User: The target is the DUF7848 domain-containing protein from Actinomycetes.

Target sequence: MLNWTISHDSAPDAPPTRHMFRCLGEDEDGKPCGAEGPVVEDFQEAQCWPFEHLREHQDHRSFAHVAEVPWLMIPEEEPS

Starting antibody Fv, numbered sequentially along each chain: VH: EVQLQQSGPVLVKPGASVKISCKASGYDFTYLNMHWVRQSNGKSLEWIGRIVPYDGGTSYKHNFKDKASLTVDKSSSTAYMELHSLTSEDSAVYYCARFLFSYWGQGTTLTVSS VL: QAVVTQESALTTSPGETVTLTCRSSTGAVTTKNMPNWVQEKPDHLFTGLIAGTSFRLPGVPARFSGSLIGDKAALTITGAQTEDEAIYFCALYFNTVDVFGGGTKLTVL

Backbone model:
Amino acid sequence: MLNWTISHDSAPDAPPTRHMFRCLGEDEDGKPCGAEGPVVEDFQEAQCWPFEHLREHQDHRSFAHVAEVPWLMIPEEEPS
Amino acid sequence: EVQLQQSGPVLVKPGASVKISCKASGYDFTYLNMHWVRQSNGKSLEWIGRIVPYDGGTSYKHNFKDKASLTVDKSSSTAYMELHSLTSEDSAVYYCARFLFSYWGQGTTLTVSS
Amino acid sequence: QAVVTQESALTTSPGETVTLTCRSSTGAVTTKNMPNWVQEKPDHLFTGLIAGTSFRLPGVPARFSGSLIGDKAALTITGAQTEDEAIYFCALYFNTVDVFGGGTKLTVL
Repeated sequence: MLNWTISHDSAPDAPPTRHMFRCLGEDEDGKPCGAEGPVVEDFQEAQCWPFEHLREHQDHRSFAHVAEVPWLMIPEEEPS
Repeated sequence: EVQLQQSGPVLVKPGASVKISCKASGYDFTYLNMHWVRQSNGKSLEWIGRIVPYDGGTSYKHNFKDKASLTVDKSSSTAYMELHSLTSEDSAVYYCARFLFSYWGQGTTLTVSS
Repeated sequence: QAVVTQESALTTSPGETVTLTCRSSTGAVTTKNMPNWVQEKPDHLFTGLIAGTSFRLPGVPARFSGSLIGDKAALTITGAQTEDEAIYFCALYFNTVDVFGGGTKLTVL
């Protein structure tokens, strides 16, 4: 049985990190908004959507940043 | 790369209607609002309205509520603006602009002439 | 209806700092007006610069910054370049609608 570790997958062919923002505000009737912006690879681009959402919902100031970061399980080898 | 490709120039007579298209590429069309803006005499900009592609919801500046109708076709990533009851005062260059006015189409020249 | 007012024209020199302003007829500009700044270069080349008062849009050079100064929204170009010669529009948000200013022609000599 191999010993396993986990690390960030930085290989050239790794999936990219992806970013999205989710609204944590509530509508006027008290229902959670839960709206989500687009999933994008550039964090600064992901930050744009909350500004557009705020135009439509000026009291929705709270957001979650959701990131999907690739990680890799790596087997350890024993010294010979 | 984000691109907004608009339909070509239009020459019509007063009283006509016209439909201008704006095809989006390089981003997820359904998540980001599309604005429409016109520029008269190469000078001032007037915001016409915006559409939410996800559900088709619209907002219009008051003076354009009866002039413009905004729609989308999500399957082709295309936004449309229909302009009604055209007069010579509607002659302008019309632009689509992605949310936050970040990227703009190349413009569609509308000429309304007798 | 709100009127948004900008300087008609400003002249600066390469390397200088210049500030463009954006005023509302309804009163002081606040963050609720979500000021946007847009650049128009020749041949109708429009590009967004700033959103939500001070958020620099992706790809916009760091010399462009947005702020509120007194009762106005402001766009500051720190170290102007000859390529910054353009027309600059602001847009202010008023409860579901955007209103553009008349634009400022910036000349860099």

Advisor: All structures and binding outcomes here are computed, with none measured.

User: What does heavy-chain D28Q+Y31G, in CDR-H1, do?

Advisor: Predicted stability is essentially unchanged, so the starting design remains the working design. Tyr31 lies against the target's Glu36, Gly37 and Pro38 loop, whereas glycine only grazes Pro38 and Trp49. Gln28 sits more closely on Pro38 than aspartate does, which may offset the loss.

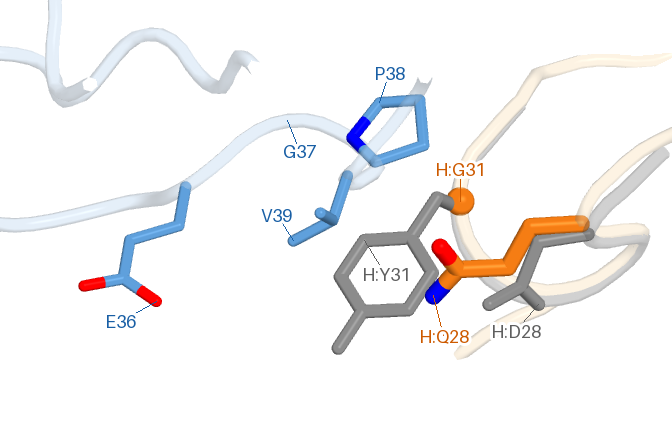
Heavy-chain D28Q+Y31G near target Glu36, Gly37 and Pro38, with old side chains gray, new ones orange and target residues blue. Throughout, dashed lines are the polar contacts of just the one model drawn; the description keeps to bonds found in a majority of the models.

User: And heavy-chain F99N, in CDR-H3?

Advisor: This replacement is predicted to stabilize the complex and enters the working design. Phe99 rests on the target's helical Cys48, Trp49 and Glu52. Asparagine keeps the Glu52 contact and hydrogen-bonds to the Cys48 backbone. Although some neighboring packing is lost, a small polar group seems to suit this spot.

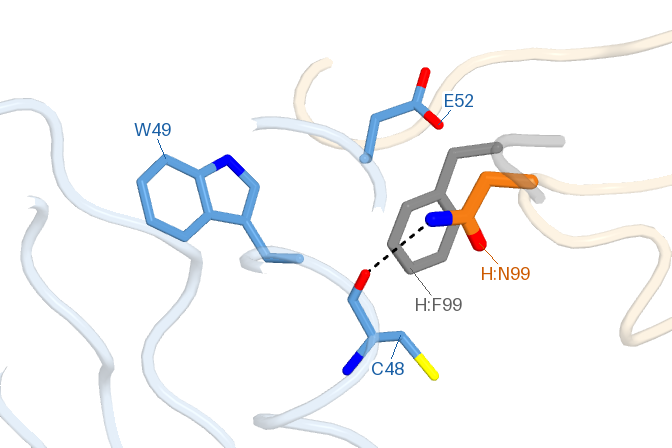
Heavy-chain F99N beside target Cys48, Trp49 and Glu52.

User: What about heavy-chain L100Y, next door?

Advisor: It is predicted to destabilize the complex severely. Leu100 nestles against target Cys48 and Phe51, and with tyrosine no reliable binding arrangement emerges. The larger ring may not fit, and leucine stays.

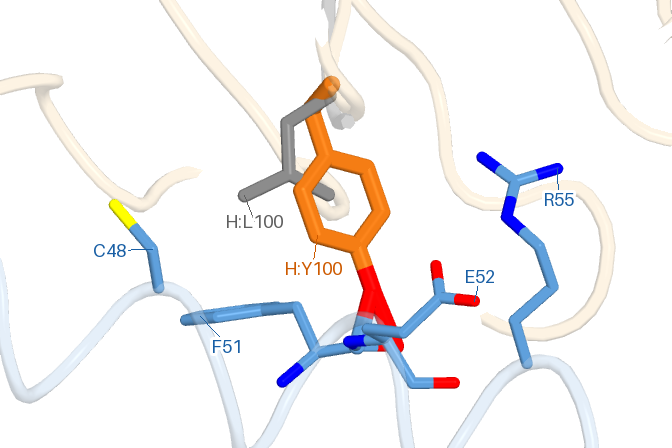
Heavy-chain L100Y near target Cys48, Phe51 and Glu52.

User: How does heavy-chain R98I + light-chain F55N fare?

Advisor: The prediction is a strongly destabilized complex. Arg98 forms a salt bridge with target Glu45, while Phe55, in CDR-L2, covers target Gln47, Cys48 and Phe51. The variant removes both the charge and the ring and cannot be placed with confidence, but neither replacement can be blamed separately.

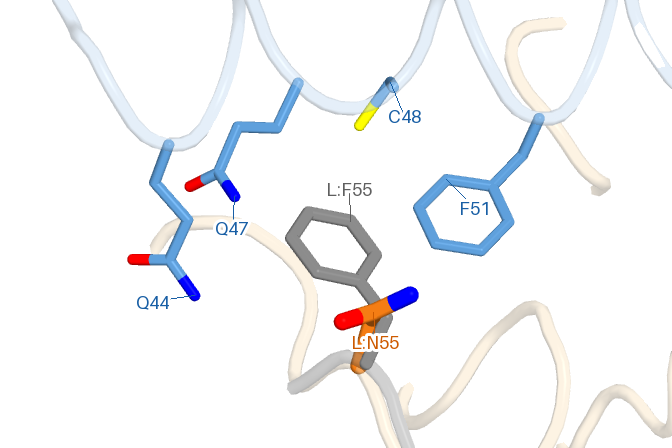
Light-chain F55N near target Gln47, Cys48 and Phe51.

User: And light-chain F55R alone?

Advisor: This too is predicted to destabilize the complex greatly, leaving its arrangement uncertain. A flexible, charged arginine is probably a poor substitute for a flat, nonpolar ring against target Cys48 and Phe51. The working design keeps Phe55.

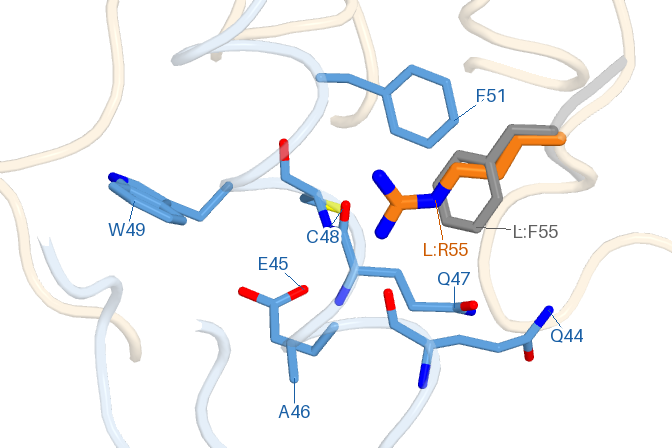
Light-chain F55R, overlaid on the earlier design's pose, near target Gln47, Cys48 and Phe51.

User: What happens with heavy-chain L32M, in CDR-H1?

Advisor: It is predicted neither to stabilize nor to destabilize the complex appreciably, and is not adopted. In the working design Leu32 leans on target Trp49, while methionine merely brushes Glu45 and Cys48. The Trp49 contact therefore looks dispensable.

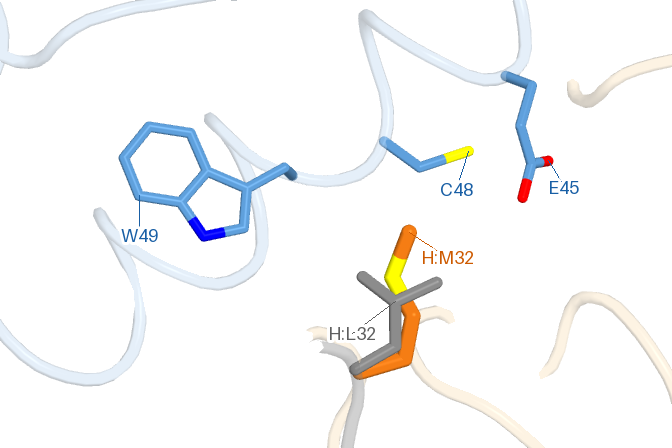
Heavy-chain L32M near target Glu45, Cys48 and Trp49.

User: And heavy-chain L32H?

Advisor: Histidine is predicted to stabilize the complex and is carried forward. It trades leucine's Trp49 contact for packing and a hydrogen bond with target Glu52. Heavy-chain Asn99 switches its hydrogen bond from the Cys48 backbone to Glu52, and Leu100 regains contact with that glutamate, while Asn33 loses its hold on it. This rearranged set of partners plausibly serves the carboxylate better.

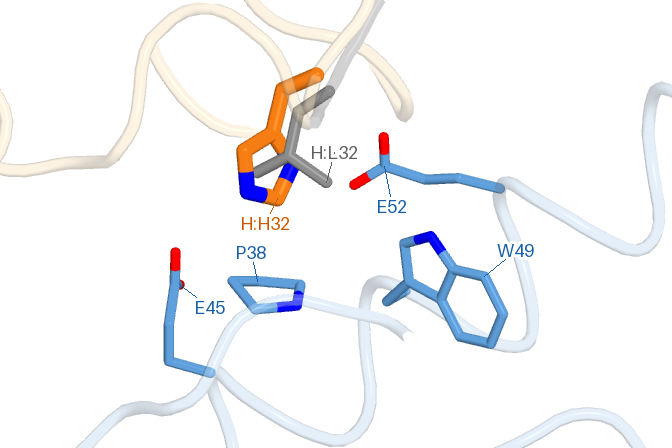
Heavy-chain L32H near target Trp49 and Glu52.

User: What does heavy-chain Y31L do?

Advisor: The variant is predicted to destabilize the complex, so Tyr31 remains. Tyrosine spans target Gly37 and Pro38, but leucine reaches only Pro38. Reduced coverage may contribute, although the earlier neutral variant with Gly31 and Gln28 shows that the ring is not always needed.

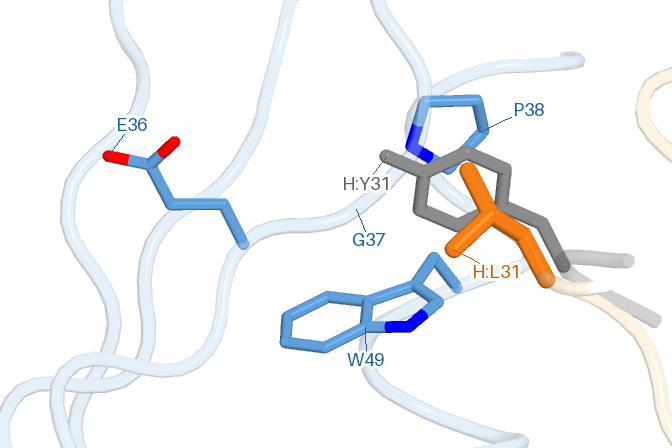
Heavy-chain Y31L beside target Gly37 and Pro38.

User: How about heavy-chain L100F?

Advisor: A large destabilization is predicted, and the variant is dropped. Leu100 now touches target Cys48, Phe51 and Glu52, whereas phenylalanine yields no trustworthy pose. Since it lacks tyrosine's hydroxyl, the ring's bulk or shape is the likelier problem in both cases.

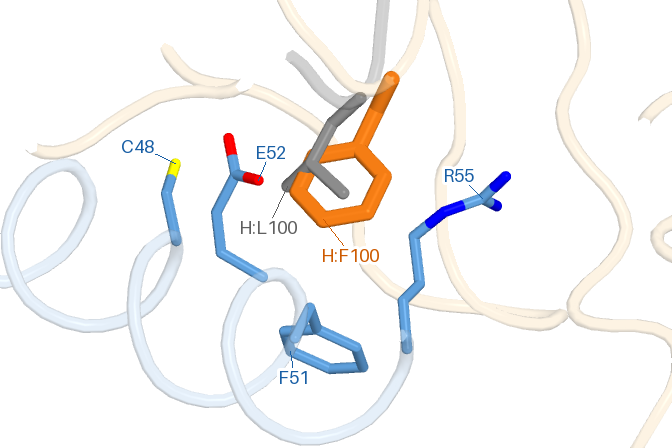
Heavy-chain L100F near target Cys48, Phe51 and Glu52.

User: And light-chain M34F, in CDR-L1?

Advisor: It is predicted to stabilize the complex and joins the working design. Methionine contacts target Phe51, Leu54 and Arg55; phenylalanine contacts Phe51 and Arg55, where a rigid ring may fit well between an aromatic neighbor and an arginine. Light-chain Tyr93 also moves its hydrogen bond from the Arg55 backbone to target Glu56, which loses its salt bridge with heavy-chain Arg50.

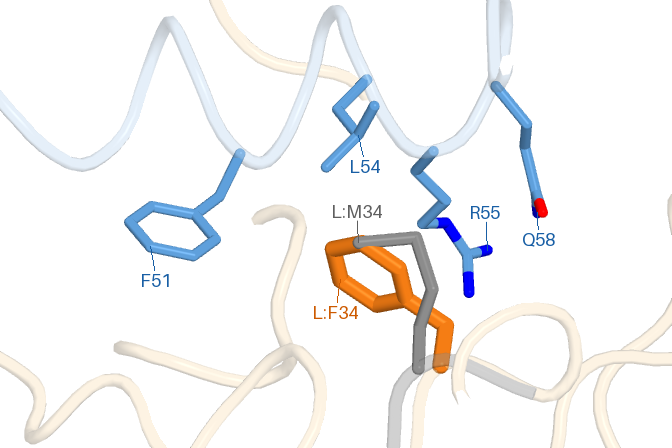
Light-chain M34F beside target Phe51, Leu54 and Arg55.

User: What comes of heavy-chain N33H+V52D?

Advisor: Together they are predicted to stabilize the complex, and both are kept. Asn33, in CDR-H1, by now hardly reaches target Glu52, while histidine settles against Glu56. Position 52, in CDR-H2, has no lasting target contact as either valine or aspartate. The new histidine contact could explain the gain, but neither replacement is assessed alone.

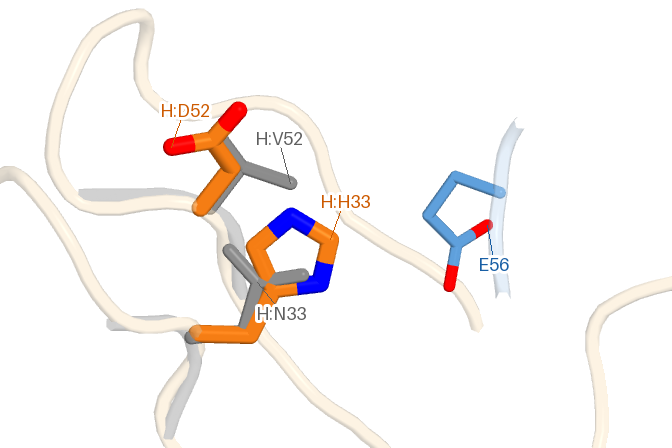
Heavy-chain N33H+V52D with target Glu56.

User: And heavy-chain D28N+Y31R?

Advisor: The pair is predicted to destabilize the complex and is set aside. Asn28 loses aspartate's faint contact with target Pro38. Arg31 preserves tyrosine's packing on Gly37 and Pro38 and adds a hydrogen bond to the Glu36 backbone, so the contacts do not readily explain the decline.

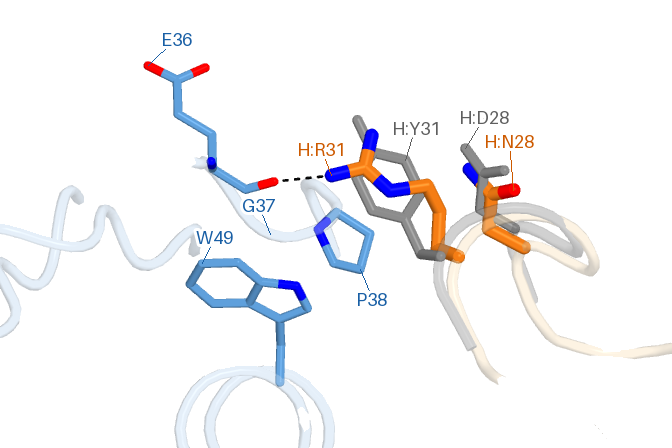
Heavy-chain D28N+Y31R near target Glu36, Gly37 and Pro38.

User: What about heavy-chain N99H?

Advisor: The complex is predicted to be sharply destabilized, so Asn99 stays. Histidine retains the packing and hydrogen bond with target Glu52 and adds contact with Cys48. Heavy-chain His33 gains hydrogen bonds to Glu52, but His32 and Leu100 stop packing against it. Crowding around the glutamate is possible, though these shifts hardly account for so large a loss.

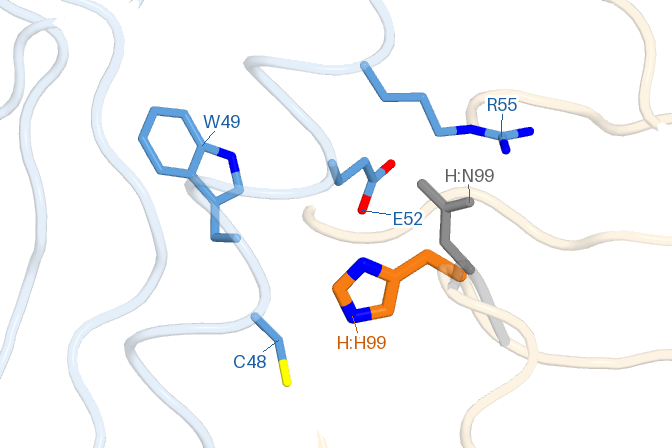
Heavy-chain N99H near target Cys48 and Glu52.

User: How does light-chain L57V, in CDR-L2, turn out?

Advisor: It is predicted to destabilize the complex and is not retained. Leu57 just skims target Cys48, and the shorter valine makes no consistent contact, while heavy-chain Tyr103 gains a hydrogen bond to target Glu45. Such small changes leave the cause unclear.

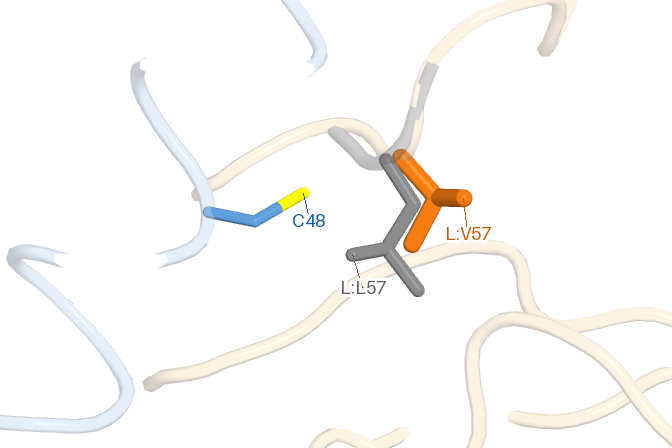
Light-chain L57V near target Cys48.

User: And heavy-chain L100N + light-chain D98E?

Advisor: This variant is predicted to destabilize the complex heavily and has no dependable pose. It puts a polar amide where Leu100 meets target Cys48, Phe51 and Glu52, and lengthens CDR-L3 Asp98, the salt-bridge partner of target Arg55. Either change could be responsible, and neither is kept.

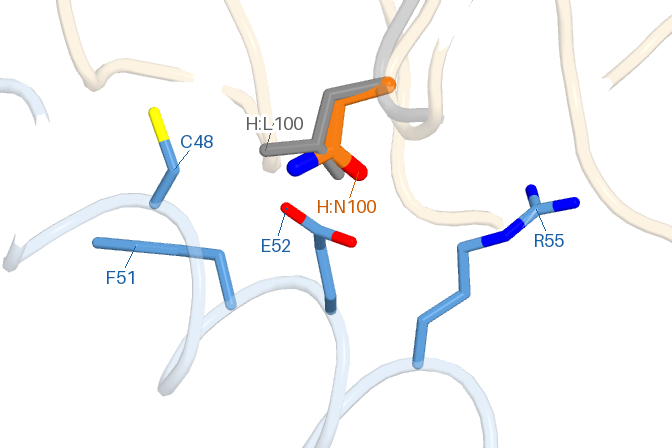
Heavy-chain L100N, overlaid on the earlier design's pose, near target Cys48, Phe51, Glu52 and Arg55.

User: Which design is best overall?

Advisor: The one combining heavy-chain L32H+N33H+V52D+F99N with light-chain M34F. It is predicted to form a far more stable complex than the starting design, with a confidently modelled interface.

Final sequence: VH: EVQLQQSGPVLVKPGASVKISCKASGYDFTYHHMHWVRQSNGKSLEWIGRIDPYDGGTSYKHNFKDKASLTVDKSSSTAYMELHSLTSEDSAVYYCARNLFSYWGQGTTLTVSS VL: QAVVTQESALTTSPGETVTLTCRSSTGAVTTKNFPNWVQEKPDHLFTGLIAGTSFRLPGVPARFSGSLIGDKAALTITGAQTEDEAIYFCALYFNTVDVFGGGTKLTVL

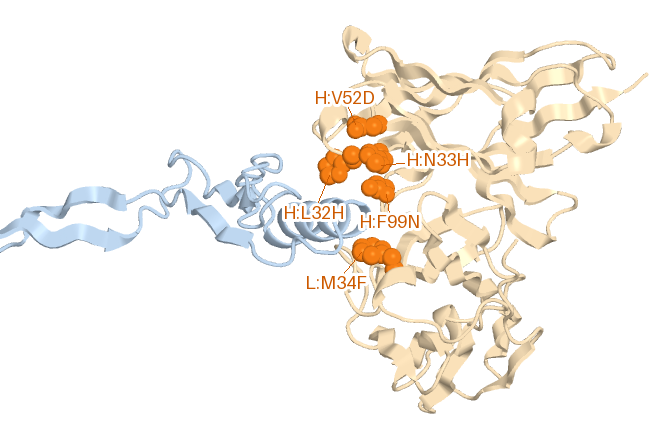
The whole final complex, with the target pale blue, the binder pale orange and side chains that differ from the start as orange spheres.

User: What does this target want from a binder?

Advisor: The predictions favor nonpolar cover for the helical surface around target Cys48 and Phe51: leucine at heavy-chain 100 and phenylalanines at light-chain 55 and 34, the latter also reaching Leu54 and Arg55 in the final model. Beside this patch, they favor hydrogen-bonding partners for Glu52, namely heavy-chain His32 and the compact Asn99.

Around that core, target Glu56 meets heavy-chain His33 and light-chain Tyr93, while salt bridges join target Glu45 to heavy-chain Arg98 and target Arg55 to light-chain Asp98. Heavy-chain Tyr31 covers target Gly37 and Pro38, and light-chain Lys32 and Pro58 contact target Gln58 and Gln44, respectively.

The predictions most strongly disfavor aromatic rings at heavy-chain 100, histidine at heavy-chain 99 and arginine at light-chain 55, with smaller penalties for leucine at heavy-chain 31 and valine at light-chain 57. An added hydrogen bond does not by itself ensure a more stable predicted complex.